The target is a bacterial DUF6429 domain-containing protein: MDEQDIDTDRIDEAVLALMFLTLHDLDRTSGTCRAWKTFDWDALGRLYEGGLINNPVGKAKSVVLTSAGRERCERLFHGLFCARRKASV

The starting antibody Fv, with VH and VL each numbered sequentially: VH: QVQLQQSGPRLVRPSQTLSLTCAISGDSLTSLYPFLSWIRQSPSRGLEWLGRTVTNAGGRNYYAVSVKSRITVNPDTSRNQFTLQLNSVTPEDTALYYCARLKYLSKDSYYFQYWGQGTLVTVSS VL: QSALTQPASVSGSPGQSITISCTGTSSDVGNYDSVSWYQQHPDKAPKVLLYDVSKRPSGVSSRFSGSKSGNTASLTISGLQAEDQADYHCSSYAGDNTFVFGGGTKLTVL

Here is the predicted structure of the unmutated complex.
């Protein structure tokens, strides 16, 4: 009997994409910014290990996106949620 | 499908630097952060994990205590490649070296999903 | 030496079930449910059979099953077949973002 593996990469893409909606405090020098972090802790942990956000553990309600994380956040958000002529399946 | 192709020299003299490259192909261009490990195999030690690295420059990398002072892994995200450098080698570093793509689910939930073909490296004078 | 202890060899006849053990410590196998198993045929790279003690990736036969009790994990191969003749390796998370392997077990199908 086949089992379906959970695609954690797609979960993490969705989490990072949704952070776009709460981007704030852009640091124009470093290219970093903050977003709210109310998401699954394992997903946040993977994003941290992958270098797209700074350590999500702490008292603040937000997390810093690295410059790479911010760039990917914007691209993922637009790729997933903005209109295209035709979506690929 | 994901494929890992390894390259590098097969003979290295003691005290020199071992350098091996692992190229990942077939991975999704939208993949967020492929994690890669180097693992080596010898008759006396079996499989030995050497470290875990990620393609993103800001990612978290970890190395086995036994090689930590001598190992560097350099990612090249533009080519989906990693280069292993192990400095100051001795005959004890003779082994079949593998790169493997790690499926990292959480800090204590993982497996090595795809493996390269292996490169036998001999360290001798 | 390898961090996890496996028997050097095991053998069985076609159709039988066999079990390979992987013994660690309370700091690795005992503390984490992160044991993985790999099959390696001669001159081939290892291939994952199980992860998280007992979970099978897609495409792995249900003849392979896994369990853990205390500091010892076990791989069970039911309905043994000639092509199961290979080396088998266990691994575990060992804390501090480190990973360890067993010494390997050579399975002979008689």
């Amino acid at each position: 009997m086949d089992e379906q593996d959970i695609d954690t990469d797609r979960i993490d893409e969705a989490v990072l994409a949704l952070m776009f909606l709460t981007l704030h405090d852009l640091d124009r020098t470093s290219g970093t910014c903050r977003a709210w972090k109310t998401f699954d802790w394992d997903a946040l942990g993977r994003l941290y290990e992958g270098g797209l956000i700074n350590n999500p553990v702490g008292k603040a309600k937000s997390v810093v996106l690295t410059s790479a994380g911010r760039e990917r956040c914007e691209r993922l958000f637009h790729g997933l949620f903005c209109a295209r002529r035709k979506a690929s399946v | 499908q994901v494929q890992l192709q390894q390259s590098g020299p097969r003979l290295v003299r003691p005290s020199q630097t071992l350098s091996l490259t692992c190229a990942i192909s077939g991975d999704s261009l939208t993949s967020l952060y492929p994690f890669l490990s180097w693992i080596r195999q010898s008759p006396s030690r079996g499989l030995e994990w050497l470290g875990r690295t990620v393609t993103n420059a800001g990612g978290r990398n970890y190395y086995a205590v036994s090689v930590k002072s001598r190992i560097t892994v350099n990612p090249d995200t533009s080519r989906n490649q990693f280069t292993l450098q192990l400095n100051s080698v001795t005959p004890e570093d003779t082994a079949l070296y593998y790169c493997a793509r790690l499926k990292y689910l959480s800090k204590d939930s993982y497996y090595f999903q795809y493996w390269g073909q292996g490169t036998l490296v001999t360290v001798s004078s | 030496q390898s961090a996890l202890t496996q028997p050097a060899s095991v053998s069985g006849s076609p159709g039988q079930s066999i079990t390979i053990s992987c013994t660690g410590t309370s700091s690795d196998v005992g503390n984490y449910d992160s044991v993985s198993w790999y099959q390696q045929h001669p001159d081939k790279a290892p291939k994952v059979l199980l992860y998280d003690v007992s979970k099978r990736p897609s495409g792995v036969s249900s003849r392979f099953s896994g369990s853990k009790s205390g500091n010892t994990a076990s791989l069970t191969i039911s309905g043994l077949q000639a092509e199961d003749q290979a080396d088998y390796h266990c691994s575990s998370y060992a804390g501090d973002n480190t990973f360890v392997f067993g010494g390997g077990t050579k399975l002979t199908v008689l």

Every structure and outcome here is a computed prediction, and nothing was measured.

What does tryptophan in place of VH Phe35 do, together with lysine in place of VH Gly59? Predicted affinity decreases, so the parent sequence stays. Phe35 rests against target Glu49 and Gly50, which Gly59 only grazes. The variant cannot be placed reliably; either larger side chain may crowd this patch.

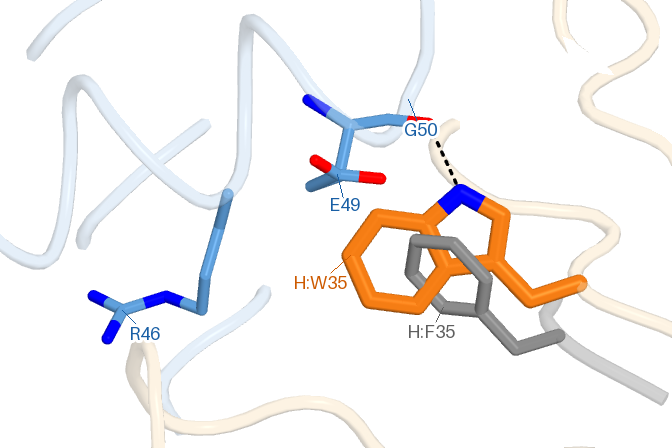
Tryptophan (orange) in place of VH Phe35 (gray), with target Arg46, Glu49 and Gly50 (blue). Dashes in these pictures mark polar contacts in a single prediction; the text follows the consensus of the predictions, so the two can differ.

How about phenylalanine in place of VH Tyr33 and threonine in place of VH Gly59? Computed binding hardly moves, and neither mutation is kept. Tyr33 hydrogen-bonds to target Asp12 and nestles among Arg46, Leu47, Gly50 and Leu52, whereas neither new residue holds a lasting contact. Gains elsewhere, including a hydrogen bond from VH Lys103 to target Thr8, may compensate.

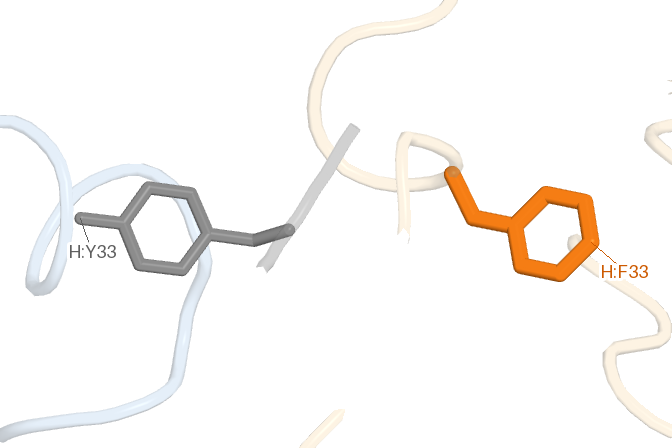
Phenylalanine in place of VH Tyr33, with the old binder overlaid on the new pose.

Does asparagine in place of VL Asp33 matter? The predicted effect is about neutral, and the parent sequence stands. The mutation removes a negative charge, but neither residue consistently touches the target.

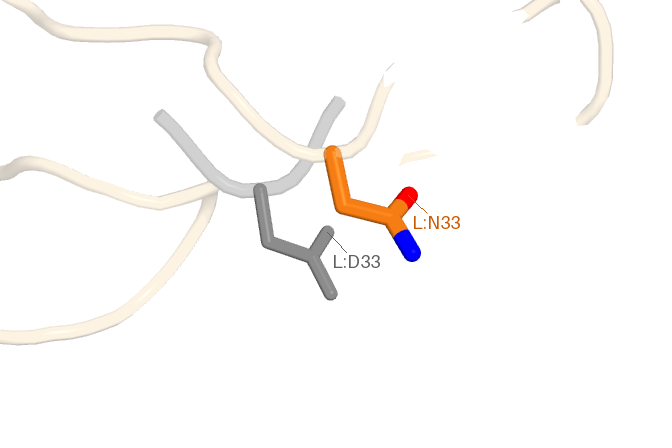
Asparagine in place of VL Asp33.

What follows from aspartate in place of VH Gly58 and phenylalanine in place of VH Tyr104? The pair is predicted to stabilize the complex and enters the parent sequence. Gly58 merely brushes target Gly51, while Asp58 lies against Gly51 and Thr66. Without the hydroxyl, the ring at 104 extends its contact from target Arg46 to Gly45 and Glu49. VH Lys103 also gains a hydrogen bond to target Thr8 and a salt bridge to Asp9. Either mutation could be responsible.

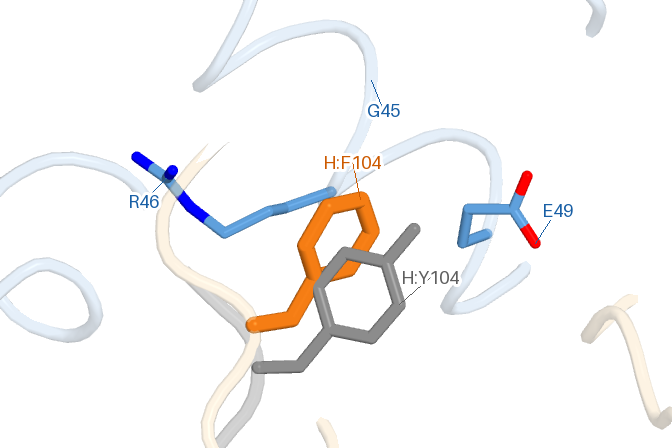
Phenylalanine in place of VH Tyr104, with target Gly45, Arg46 and Glu49.

On this new background, what does asparagine in place of VL Asp33 do? Predicted affinity is essentially unchanged, and the mutation is left out. The position still makes no persistent target contact.

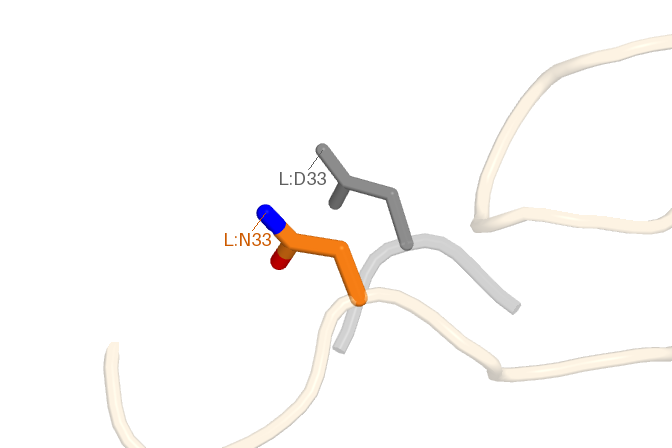
Asparagine in place of VL Asp33.

What happens with tyrosine in place of VH Arg52 and lysine in place of VH Ser106? Computed binding goes down sharply, and both are dropped. Arg52 forms a salt bridge with target Glu49 that neutral tyrosine cannot, while position 106 touches target Asp42 either way. VH Asn56 also loses its hydrogen bond to the target backbone. The missing salt bridge is a plausible cause, though this trial does not isolate it.

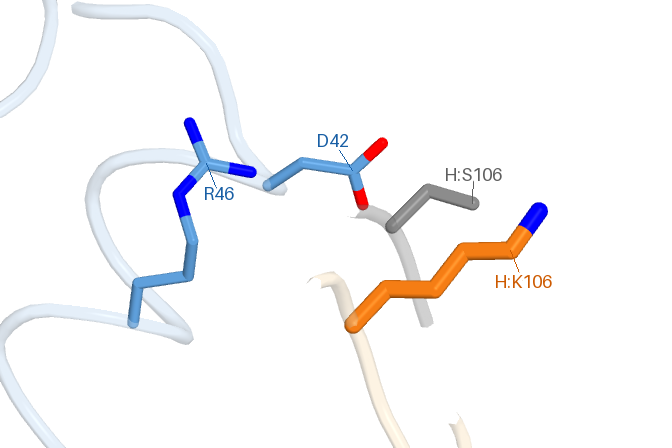
Lysine in place of VH Ser106, with target Asp42 and Arg46.

How does the design fare with asparagine in place of VH Tyr33 and aspartate in place of VH Phe35? It is expected to be a much weaker binder and is set aside. No dependable pose emerges. Both original rings cover target Gly50; small polar replacements probably lose that packing, and aspartate may repel target Glu49.

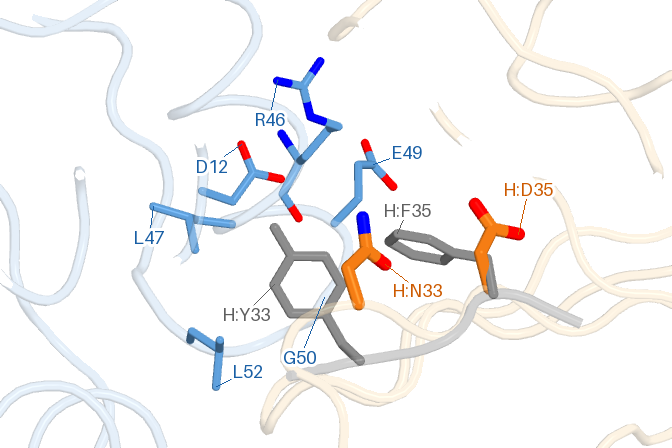
Asparagine and aspartate in place of VH Tyr33 and Phe35, overlaid on the earlier pose beside target Asp12, Glu49 and Gly50.

What about serine in place of VH Val54 and threonine in place of VH Arg60? The predicted effect is strongly negative, so the parent sequence remains. Val54 only skims the target, but Arg60 lies along target Tyr48 and Glu49, sharing a backbone hydrogen bond with the latter. Threonine may be too short to cover that surface, although the variant's pose is uncertain.

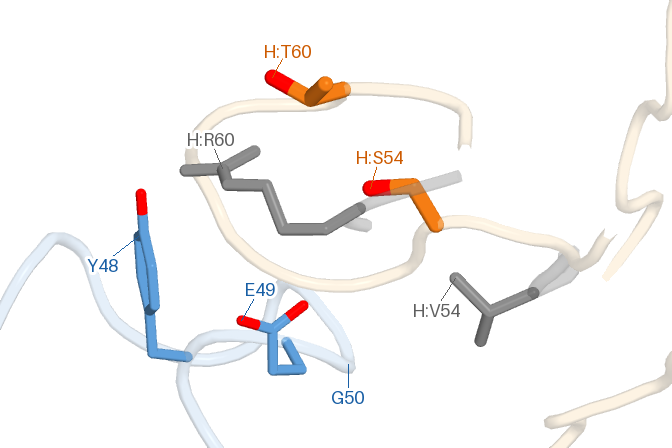
Serine and threonine in place of VH Val54 and Arg60, overlaid on the earlier pose beside target Tyr48, Glu49 and Gly50.

Does asparagine in place of VH Asp108 change anything? It is predicted to destabilize the complex and is discarded. Neither residue steadily engages the target, so the contacts offer no explanation.

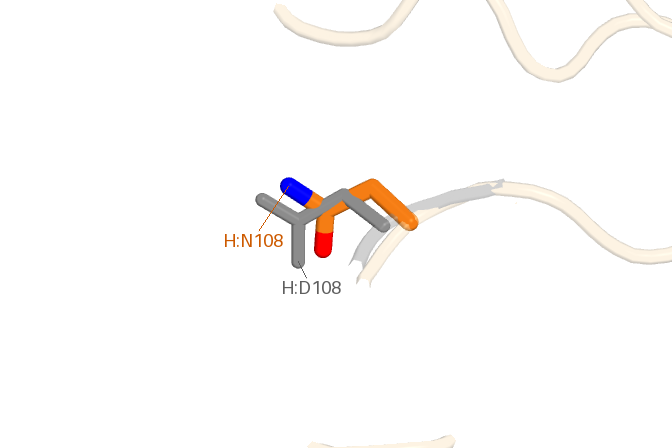
Asparagine in place of VH Asp108.

What comes of phenylalanine in place of VH Pro34, with asparagine in place of VL Asp33? Predicted affinity increases, and both join the parent sequence. Neither position holds a target contact before or after. Since the VL mutation alone is neutral, Phe34 is the likelier contributor, perhaps because replacing a rigid proline lets CDR-H1 settle differently.

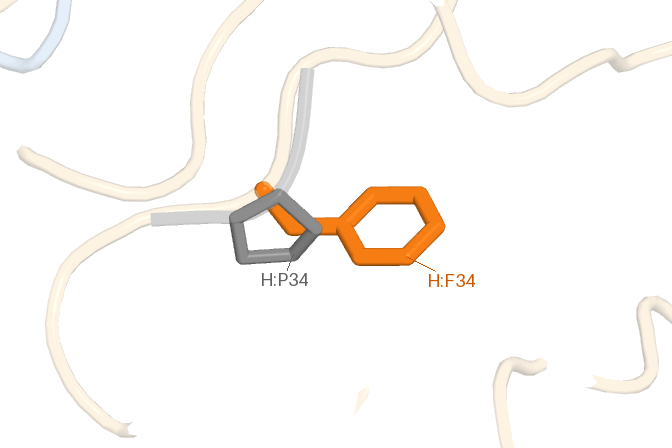
Phenylalanine in place of VH Pro34.

How do asparagine in place of VH Tyr33 and lysine in place of VH Phe104 perform? Computed binding goes down, and neither is retained. Asn33 keeps the hydrogen bond to target Asp12 and adds one to the Arg46 backbone, but leaves Gly50. Lys104 gains a salt bridge to target Glu49 and leaves Gly45. The new polar bonds may not repay the lost aromatic packing.

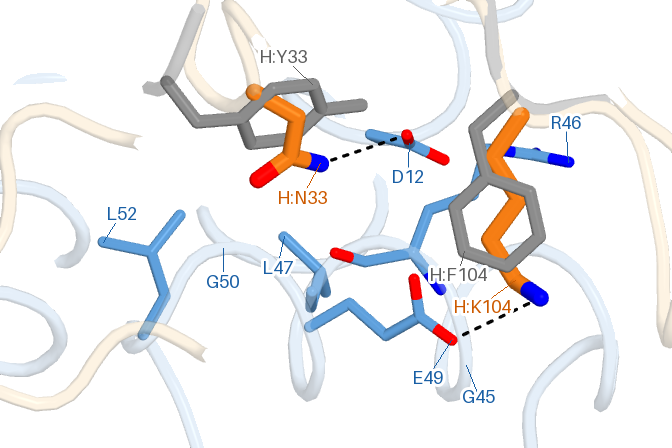
Asparagine and lysine in place of VH Tyr33 and Phe104, with target Asp12, Gly45, Arg46, Glu49 and Gly50.

What is the effect of tryptophan in place of VH Leu32? Predicted affinity decreases steeply, so leucine stays. It fits among target Asp12, Glu13, Leu52 and Arg72. Tryptophan reaches further, to residues including Leu16 and Leu47, but gives up Arg72, and VH Tyr33 loses its hydrogen bond to target Asp12. The bulky ring seems to disturb its neighbor's fit.

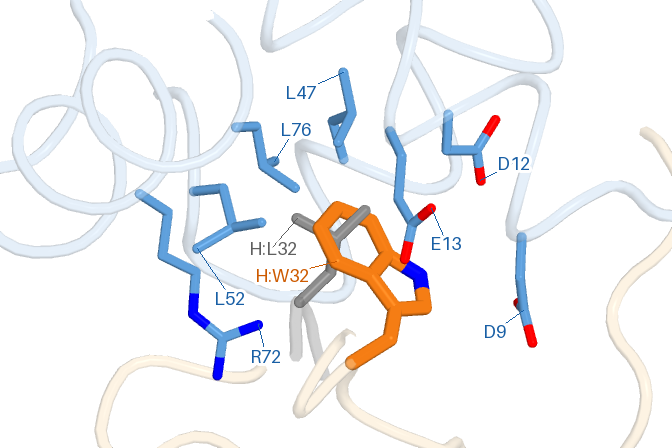
Tryptophan in place of VH Leu32, with target Asp12, Glu13, Leu47, Leu52 and Arg72.

And arginine in place of VH Phe104? Computed binding goes up, and the variant becomes the parent sequence. Phenylalanine touches target Gly45, Arg46 and Glu49, and arginine only Glu49, so packing does not explain the gain. Positive charge may suit this acidic neighborhood, though no salt bridge is modelled. Any such benefit from lysine earlier could have been masked by the loss of VH Tyr33.

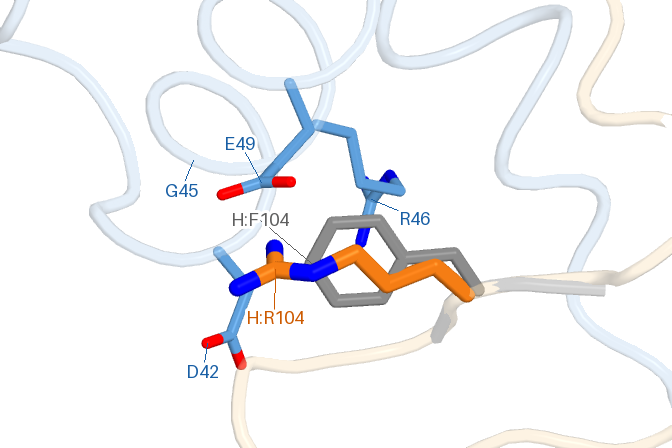
Arginine in place of VH Phe104, with target Asp42, Gly45, Arg46 and Glu49.

What do arginine in place of VH Ser31 and alanine in place of VL Pro57 bring? Predicted affinity stays about level, and neither is adopted. Arg31 trades a backbone hydrogen bond to target Arg72 for a salt bridge to Asp9, while VH Thr30 lets go of target Asp9 and Glu13. These changes may cancel. Alanine loses only proline's faint contact with target Asp5.

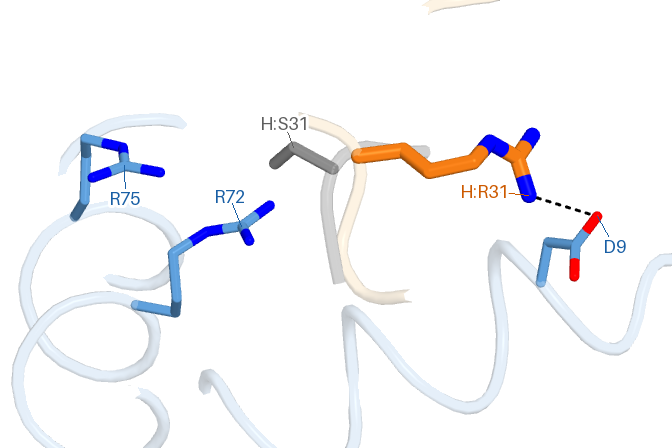
Arginine in place of VH Ser31, with target Asp9, Arg72 and Arg75.

Where do glutamine in place of VH Tyr33 and leucine in place of VH Arg101 lead? They are predicted to destabilize the complex greatly and are not kept. The variant has no trustworthy pose. Leucine cannot reproduce Arg101's salt bridge to target Asp9, and glutamine lacks the ring that lies against target Arg46 and Gly50; either loss may contribute.

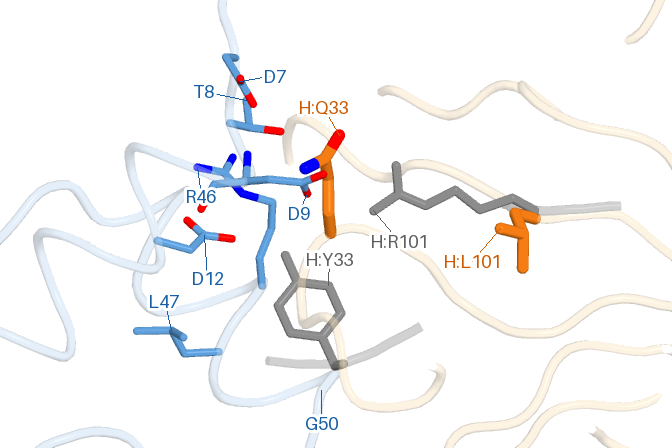
Glutamine and leucine in place of VH Tyr33 and Arg101, overlaid on the earlier pose beside target Asp9, Asp12, Arg46 and Gly50.

The best design carries VH Phe34, Asp58 and Arg104 plus VL Asn33, and is expected to be a much stronger binder than the start: VH: QVQLQQSGPRLVRPSQTLSLTCAISGDSLTSLYFFLSWIRQSPSRGLEWLGRTVTNADGRNYYAVSVKSRITVNPDTSRNQFTLQLNSVTPEDTALYYCARLKRLSKDSYYFQYWGQGTLVTVSS VL: QSALTQPASVSGSPGQSITISCTGTSSDVGNYNSVSWYQQHPDKAPKVLLYDVSKRPSGVSSRFSGSKSGNTASLTISGLQAEDQADYHCSSYAGDNTFVFGGGTKLTVL

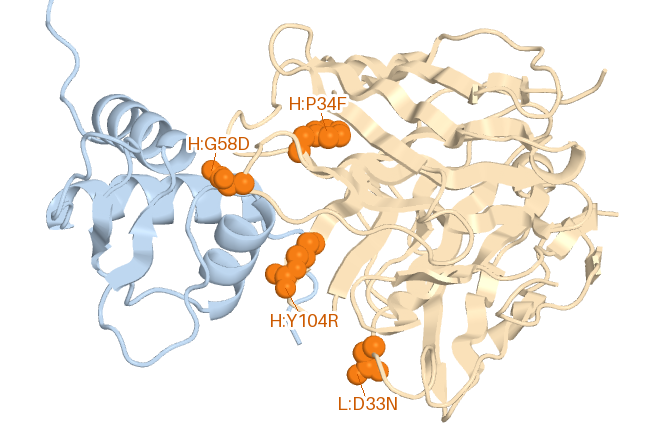
The final complex, with the target pale blue, the binder pale orange and the changed side chains as orange spheres.

The predictions favor a VH-led interface that meets the target's acids with positive side chains: Arg101 and Lys103 at target Asp9, and Arg52 and Arg104 at target Glu49. They also favor leucine at VH 32, aromatic rings at VH 33 and 35 near target Gly50, and long VH Arg60 along target Tyr48. VH Asp58 and Phe34 are worth keeping, though most of these preferences rest on paired mutations or modelled contacts alone. The predictions argue against tryptophan at VH 32, polar replacements for the rings at VH 33 and 35, removing the salt-bridging arginines, and assuming that a residue without target contacts, such as VH Asp108, is free to change.